# A minibinder for a bithoraxoid-like protein from Rubrobacter

The target is a Rubrobacter protein annotated as a putative distant relative of the homeotic protein bithoraxoid, possibly a single domain of it. Nothing here has been measured: every structure and effect comes from a prediction model.

Target sequence: MSERNEGSQDAARSVGDVISALKSLSGDIESCAVVGPDGEVVYSDQADGVERQRSRAMLSALVGLAARAARSAGKEHVEQVRVKTGEGNLLLVRLPDGGTLAATTGPEARVGLALYDMRNVRPELSRALGAGNGTGGDAV

Starting binder: MIIELDVGENKIRFRFRFKDEEELKDFAKSFGGSERELLRSLYRVLKAIKNFYGLPDDKDIVIEIDFPPDDDDDD

Co-folded model of the target and the binder:
């Protein structure tokens, strides 16, 4: 019928490929992770180790804080979160499935541009997340 | 410890300066219900951010949470 199945797996790109492209496009982004709708980190571009564990703990706590803040404010969703410190920034944007794309930057990053790039990648990232789960696509 | 809270229609902003994480924990004891849980979540986040970045005490941390506008209405 259509050959999109044969090239779809390669063209759909893994979550890692999508994140690598985002980081290449947005030079201020240093690391990225994806948190699923259940609050668990499902992808991280950091190597295993203490720093990845600290990043996971920080992201879990921050997603939890944002969810509680939304509930207290009578809001259904959090759209984005910005954390600013003297050592860097942490940026979170909502994904359509209820998960979260997170990125870190240095302290002098152009946060507005990074957030713009993160928002623009959401459709491609959402497709990669579905394909990476093996959701029954014929290409798998 | 300094906590400034600014609540807008579609945004909540915390400005927080770490000086003693135990002060936040003691402060949260004076609240109940969902406010206490929010402050406990804030404490957990601040501790995790400090650990991740190795932040010195007395540095500002600003957390800004944006919500989508509520415009699904008629009117």

The 75-residue binder lays its second helix along the target helix bearing M58, L65 and R68. Its third strand, residues 61 to 66, pairs through backbone hydrogen bonds with target E79 to K84. At one end, binder F52, Y53 and L55 meet the region around target M58 and E87. At the other, binder F67 lies near target A73 and V78.

Each step is compared with the parent sequence, the best design up to that point.

## Step 1: A48I, N51D, Y53P, V62L

Together, A48I, N51D, Y53P and V62L are predicted to be very harmful, and the model cannot place the variant reliably. Binder Y53 normally rests against target T85, E87 and G88 and hydrogen-bonds to the N89 backbone. Proline removes that ring and may disrupt the helix, although the other substitutions could share the blame.

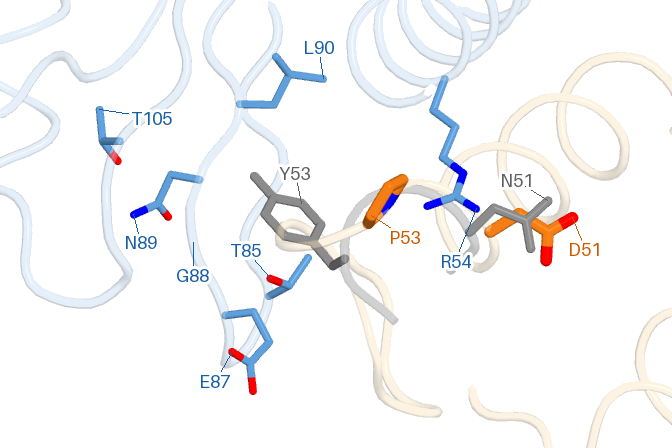
Y53P and N51D near target R54, T85 and E87, with the variant overlaid on the earlier pose; old side chains are gray, new ones orange and target residues blue. The close-ups each come from a single predicted structure, whose polar contacts are dashed; the description keeps to bonds found in a majority of the models.

## Step 2: F52L

F52L scores below the parent sequence. The phenylalanine covers target R54, S55, M58 and T104, whereas leucine only grazes E51, S55 and M58. This patch seems to need a broad ring. Farther away, binder E37 loses its salt bridge to target R68.

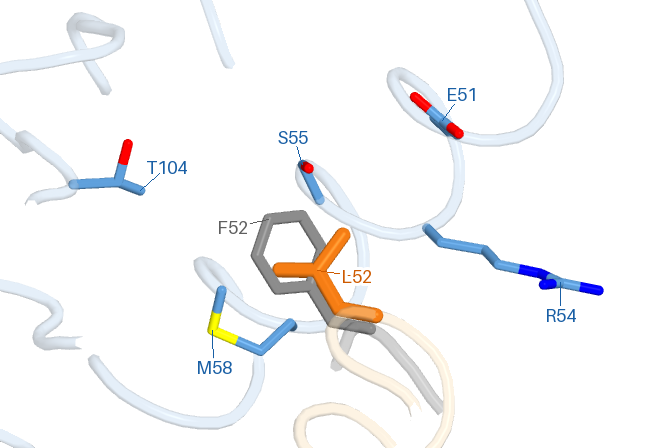
F52L beside target R54, S55, M58 and T104.

## Step 3: S41P, L55N, F67H

The calculation disfavors the combination of S41P, L55N and F67H. Proline gives up the serine's hydrogen bond to target R68, asparagine leaves target T85 and E87, and histidine keeps only K75 of the phenylalanine's target neighbors. Any of these losses could matter.

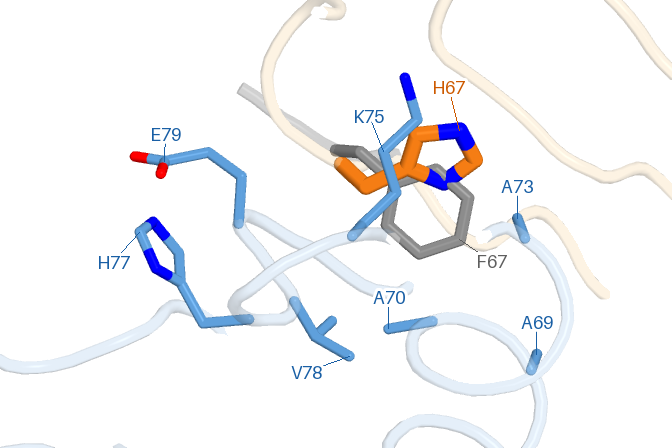
F67H among target A69, A73, K75 and V78.

## Step 4: S41D, Y53F, V62I

S41D, Y53F and V62I are predicted to strengthen binding, and this variant becomes the parent sequence. Aspartate turns a hydrogen bond with target R68 into a salt bridge. Binder F53 stays against target T85 to N89 without the tyrosine's hydrogen bond, and binder I62 keeps the backbone pairing with target K84. The charge pair is a plausible contributor, but its effect is not isolated.

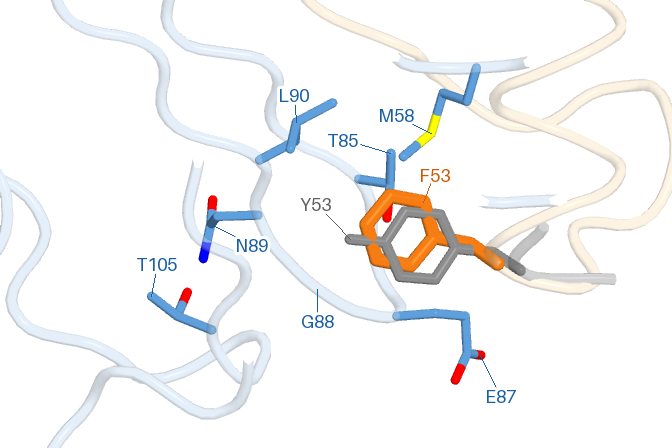
Y53F beside target T85, E87, G88 and N89.

## Step 5: L55S

For L55S, the predicted effect is negative. Leucine leans on target T85 and E87, while serine just brushes E87. A nonpolar side chain probably covers this loop better than a small polar one.

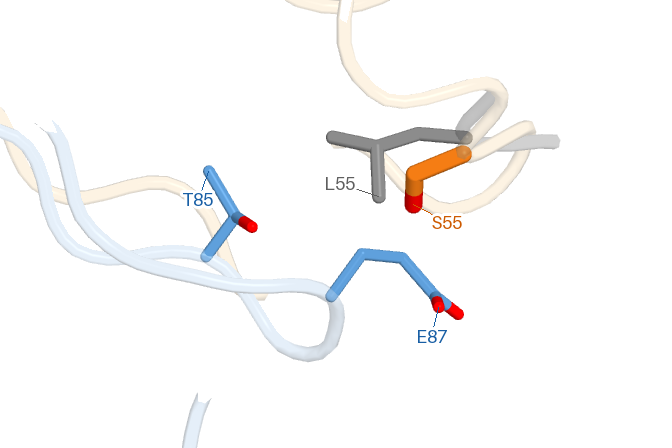
L55S next to target T85 and E87.

## Step 6: L42V

L42V is disfavored by the calculation. Both side chains touch target L65, so the contacts offer no clear explanation. Valine's shorter reach or poorer fit in a helix may be responsible.

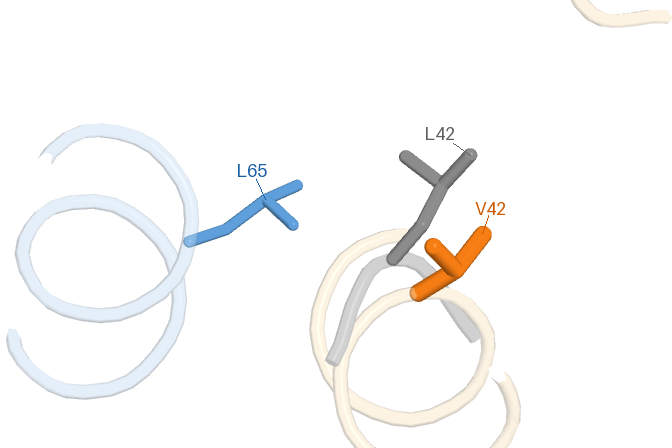
L42V facing target L65.

## Step 7: F67S

F67S is predicted to weaken binding. The ring spans target A69, A70, A73, K75 and V78, and serine retains only K75, as histidine did in step 3. Binder N10 again loses its hydrogen bond to target K75. This largely nonpolar hollow appears to want a large hydrophobic occupant.

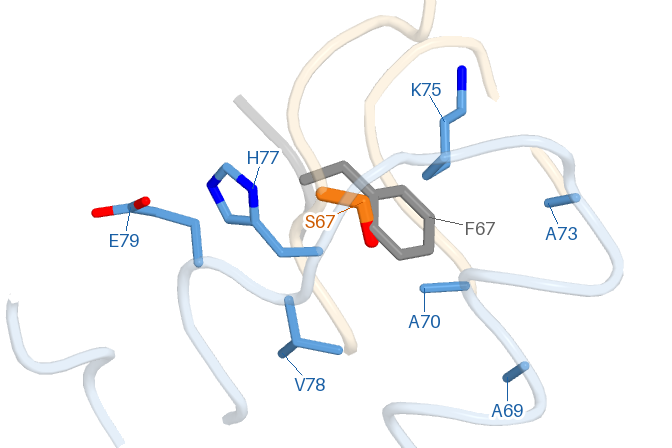
F67S among target A69, A70, A73, K75 and V78.

## Step 8: I12T

The I12T variant scores below the parent sequence. Isoleucine makes only glancing contact with target A69 and A73, and threonine makes none that persists. Binder F14 now reaches target A69, while binder N10 loses its bond to target K75. Position 12 may help organize this edge of the binder.

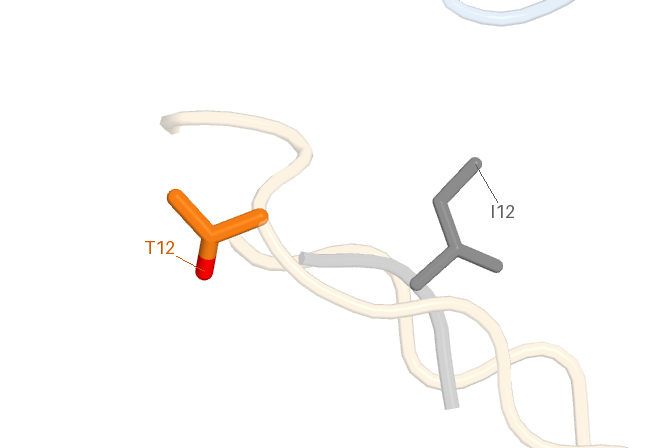
I12T, with the old binder overlaid on the new pose and no target residue near enough to draw.

## Step 9: I63Y

I63Y is predicted to be harmless but no real help, so isoleucine stays. Tyrosine trades contact with target V83 for L62, L65 and V81, and hydrogen-bonds to the target L62 backbone. Meanwhile, binder I49 loses target M58 and binder F52 loses target S55. The gains and losses may cancel.

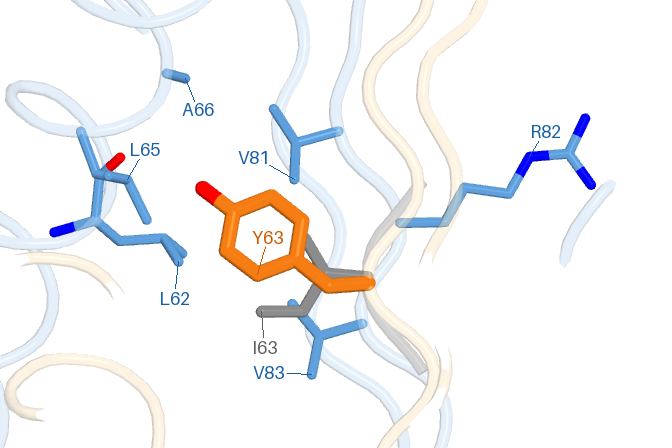
I63Y among target L62, L65, V81 and V83.

## Step 10: F53S, I61W, P68N, D74Q

With F53S, I61W, P68N and D74Q, the predicted effect is strongly negative, and no dependable docking emerges. Serine removes the ring lying against target T85 to N89, and tryptophan adds bulk near target V83 to T85. Binder P68 and D74 had little or no target contact. The lost ring is a suspect, as in step 1, though neither step tests it alone.

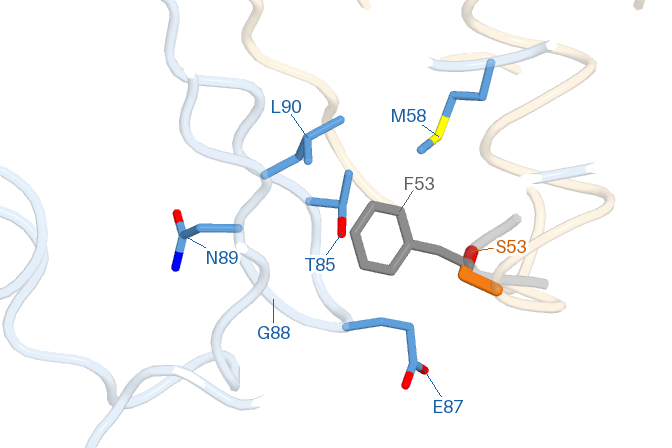
F53S beside target M58, E87, G88 and N89.

## Step 11: I61A

The calculation disfavors I61A. Isoleucine lightly touches target V83, K84 and T85, and alanine still skims the latter two. So small a difference explains little, though isoleucine may better support the binder's strand.

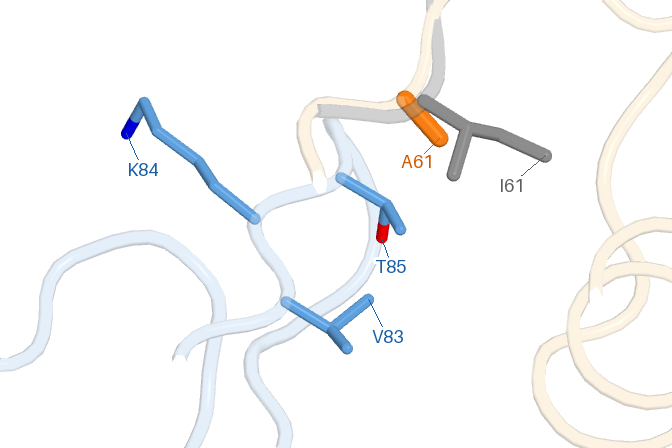
I61A alongside target V83, K84 and T85.

## Step 12: F52A, L55E, I61L

F52A, L55E and I61L together score far below the parent sequence, leaving the binder's position uncertain. Alanine strips away the ring over target M58, and glutamate puts a negative charge where leucine met target E87. Both are plausible liabilities given steps 2 and 5, while the share of I61L is unknown.

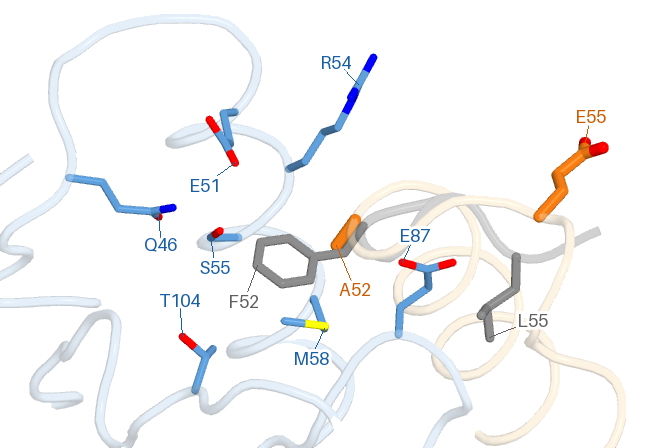
F52A and L55E near target R54, M58, E87 and T104.

## Step 13: K59Q

K59Q is predicted to be helpful and joins the parent sequence. Neither lysine nor glutamine holds a consistent target contact in this comparison, although binder N51 now rests on target R54. The local contacts do not account for the gain.

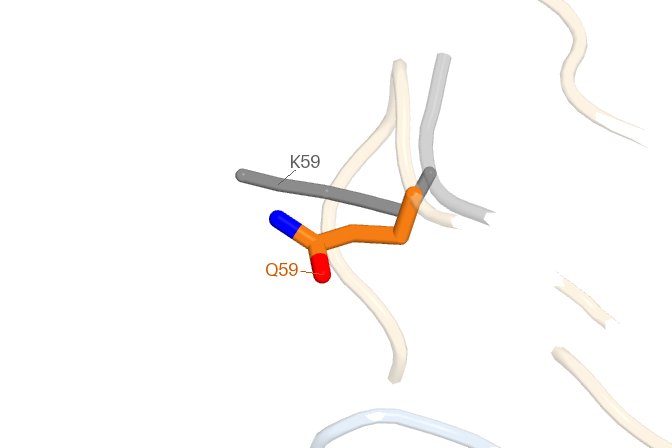
K59Q, with no target residue close enough to show.

## Step 14: V45A, L55V, D66E, D72E

The calculation favors V45A, L55V, D66E and D72E, and all are carried forward. Alanine keeps target A61 but releases L62 and L65. Valine stays nonpolar and holds target T85, though not E87. Binder E66 preserves the aspartate's bonds to target E79 and Q80, and position 72 remains off the interface.

Binder E37, L38 and D41 gain contact with target R68, A69 and L65, respectively, while binder E9 loses its bond to target K75 and binder F53 leaves target T85. The smaller residue at 45 may let the helix settle closer, but no single substitution can be credited.

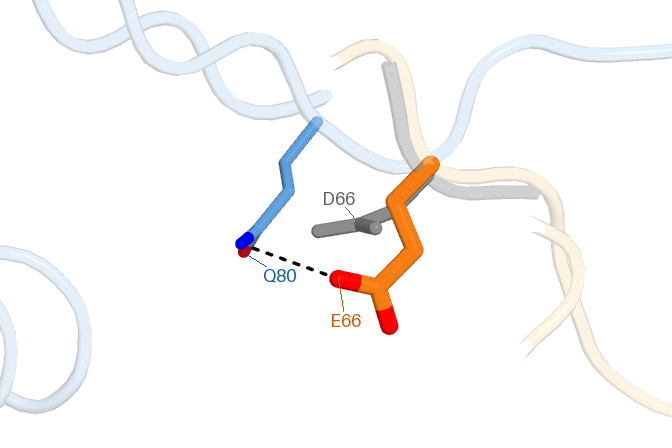
D66E beside target Q80.

## Step 15: I49T

I49T is predicted to be harmful. Isoleucine sits against target M58, L62 and V83, which threonine reaches only weakly. A smaller, polar residue probably suits this hydrophobic cluster poorly. A hydrogen bond from binder Q59 to target E87, present in the current parent sequence, also disappears.

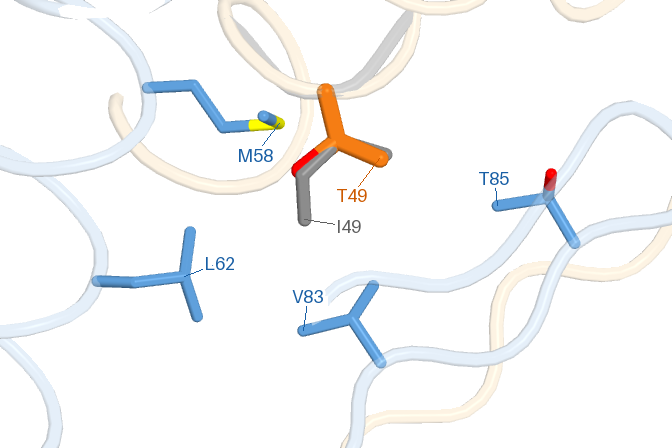
I49T among target M58, L62, V83 and T85.

## Step 16: F18L, E23A, F52Y

The variant with F18L, E23A and F52Y scores below the parent sequence. Tyrosine keeps the phenylalanine's contacts and adds hydrogen bonds to target Q46 and E51, so the interface does not explain the decline. Binder positions 18 and 23 lie away from the target and could act through the fold. Tyrosine's own effect remains unresolved.

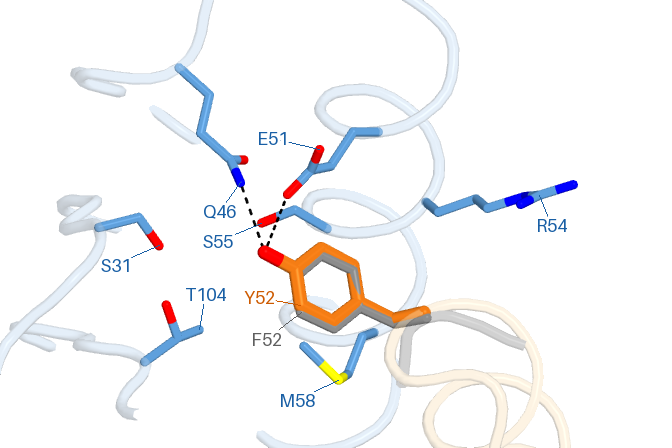
F52Y near target Q46, E51, R54 and M58.

## Step 17: V55T, I63V, E72D

V55T, I63V and E72D are predicted to weaken binding sharply. Threonine only skims target T85 and E87, and binder P56 loses target E87. Valine at 63 keeps target V83 but no longer reaches L65, while position 72 stays clear of the target. The modest losses of nonpolar contact may compound.

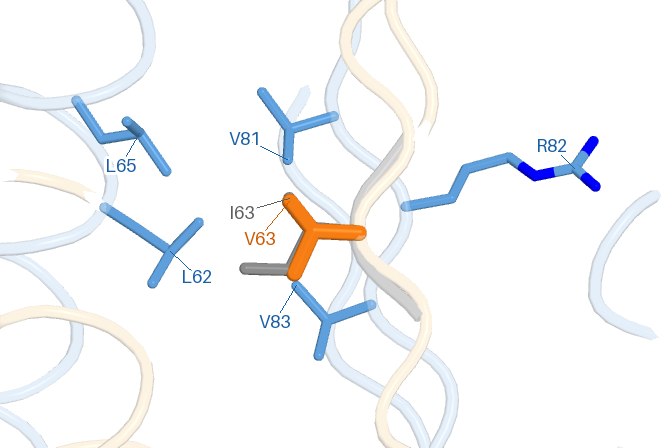
I63V near target L65, V81 and V83.

## Step 18: E37N

The predicted effect of E37N is negative. Both residues lie against target R68. Glutamate forms no salt bridge in this parent sequence, but its charge may still attract the arginine.

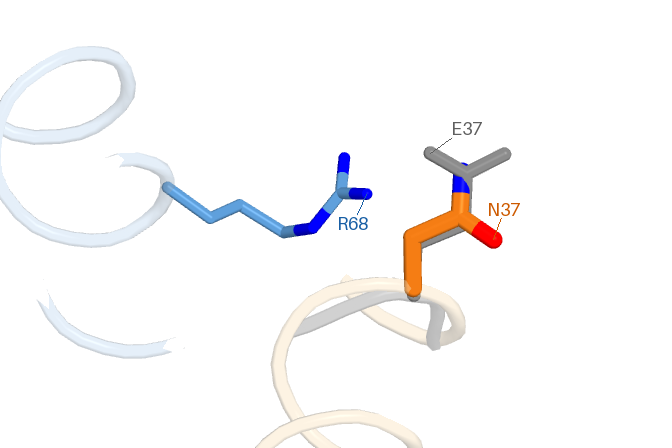
E37N next to target R68.

## Step 19: D41L

D41L is disfavored by the calculation. Leucine still touches target L65 and R68 but cannot form the salt bridge, suggesting that charge matters more here than nonpolar bulk. Binder Q59 and I65 also lose their contacts with target E87 and L65, respectively.

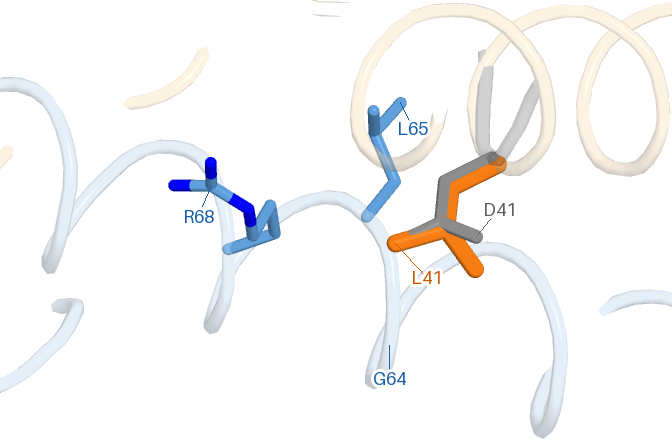
D41L beside target G64, L65 and R68.

## The resulting design and the target's preferences

The best design is that of step 14, carrying S41D, V45A, Y53F, L55V, K59Q, V62I, D66E and D72E. It scores far above the starting binder, with a confidently predicted interface.

Final binder: MIIELDVGENKIRFRFRFKDEEELKDFAKSFGGSERELLRDLYRALKAIKNFFGVPDDQDIIIEIEFPPDDEDDD

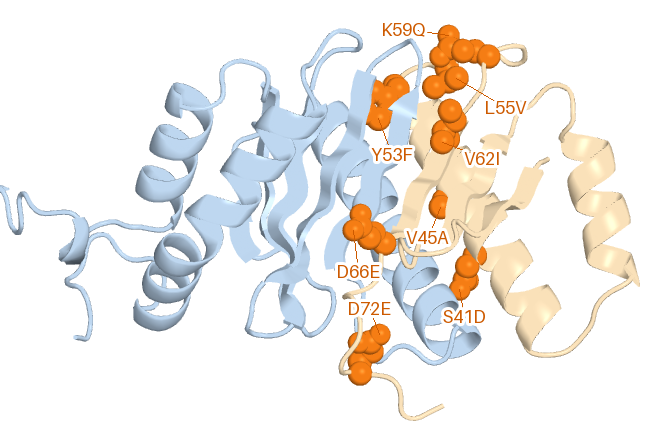
The final complex, with the target pale blue, the binder pale orange and side chains that differ from the start as orange spheres.

The predictions favor a binder that pairs a strand with target E79 to K84 and covers the neighboring helix with hydrophobic side chains. Phenylalanine suits binder position 52, over target M58 and T104, and position 67, in the hollow by target A69 and V78. A ring at 53 accompanies every favored design. Isoleucine is preferred at 49 against target M58, L62 and V83, and leucine at 42 against target L65. Position 63 accepts isoleucine or tyrosine, and 55 does best with a nonpolar residue near target T85.

Target R68 appears to want acidic partners at binder positions 41 and 37. Away from the main contacts, the calculation favors keeping isoleucine at 12 and 61, and glutamine over lysine at 59. The substitutions to avoid are those that shrink the aromatic anchors, put polar groups at 49 or 55, or remove negative charge beside target R68.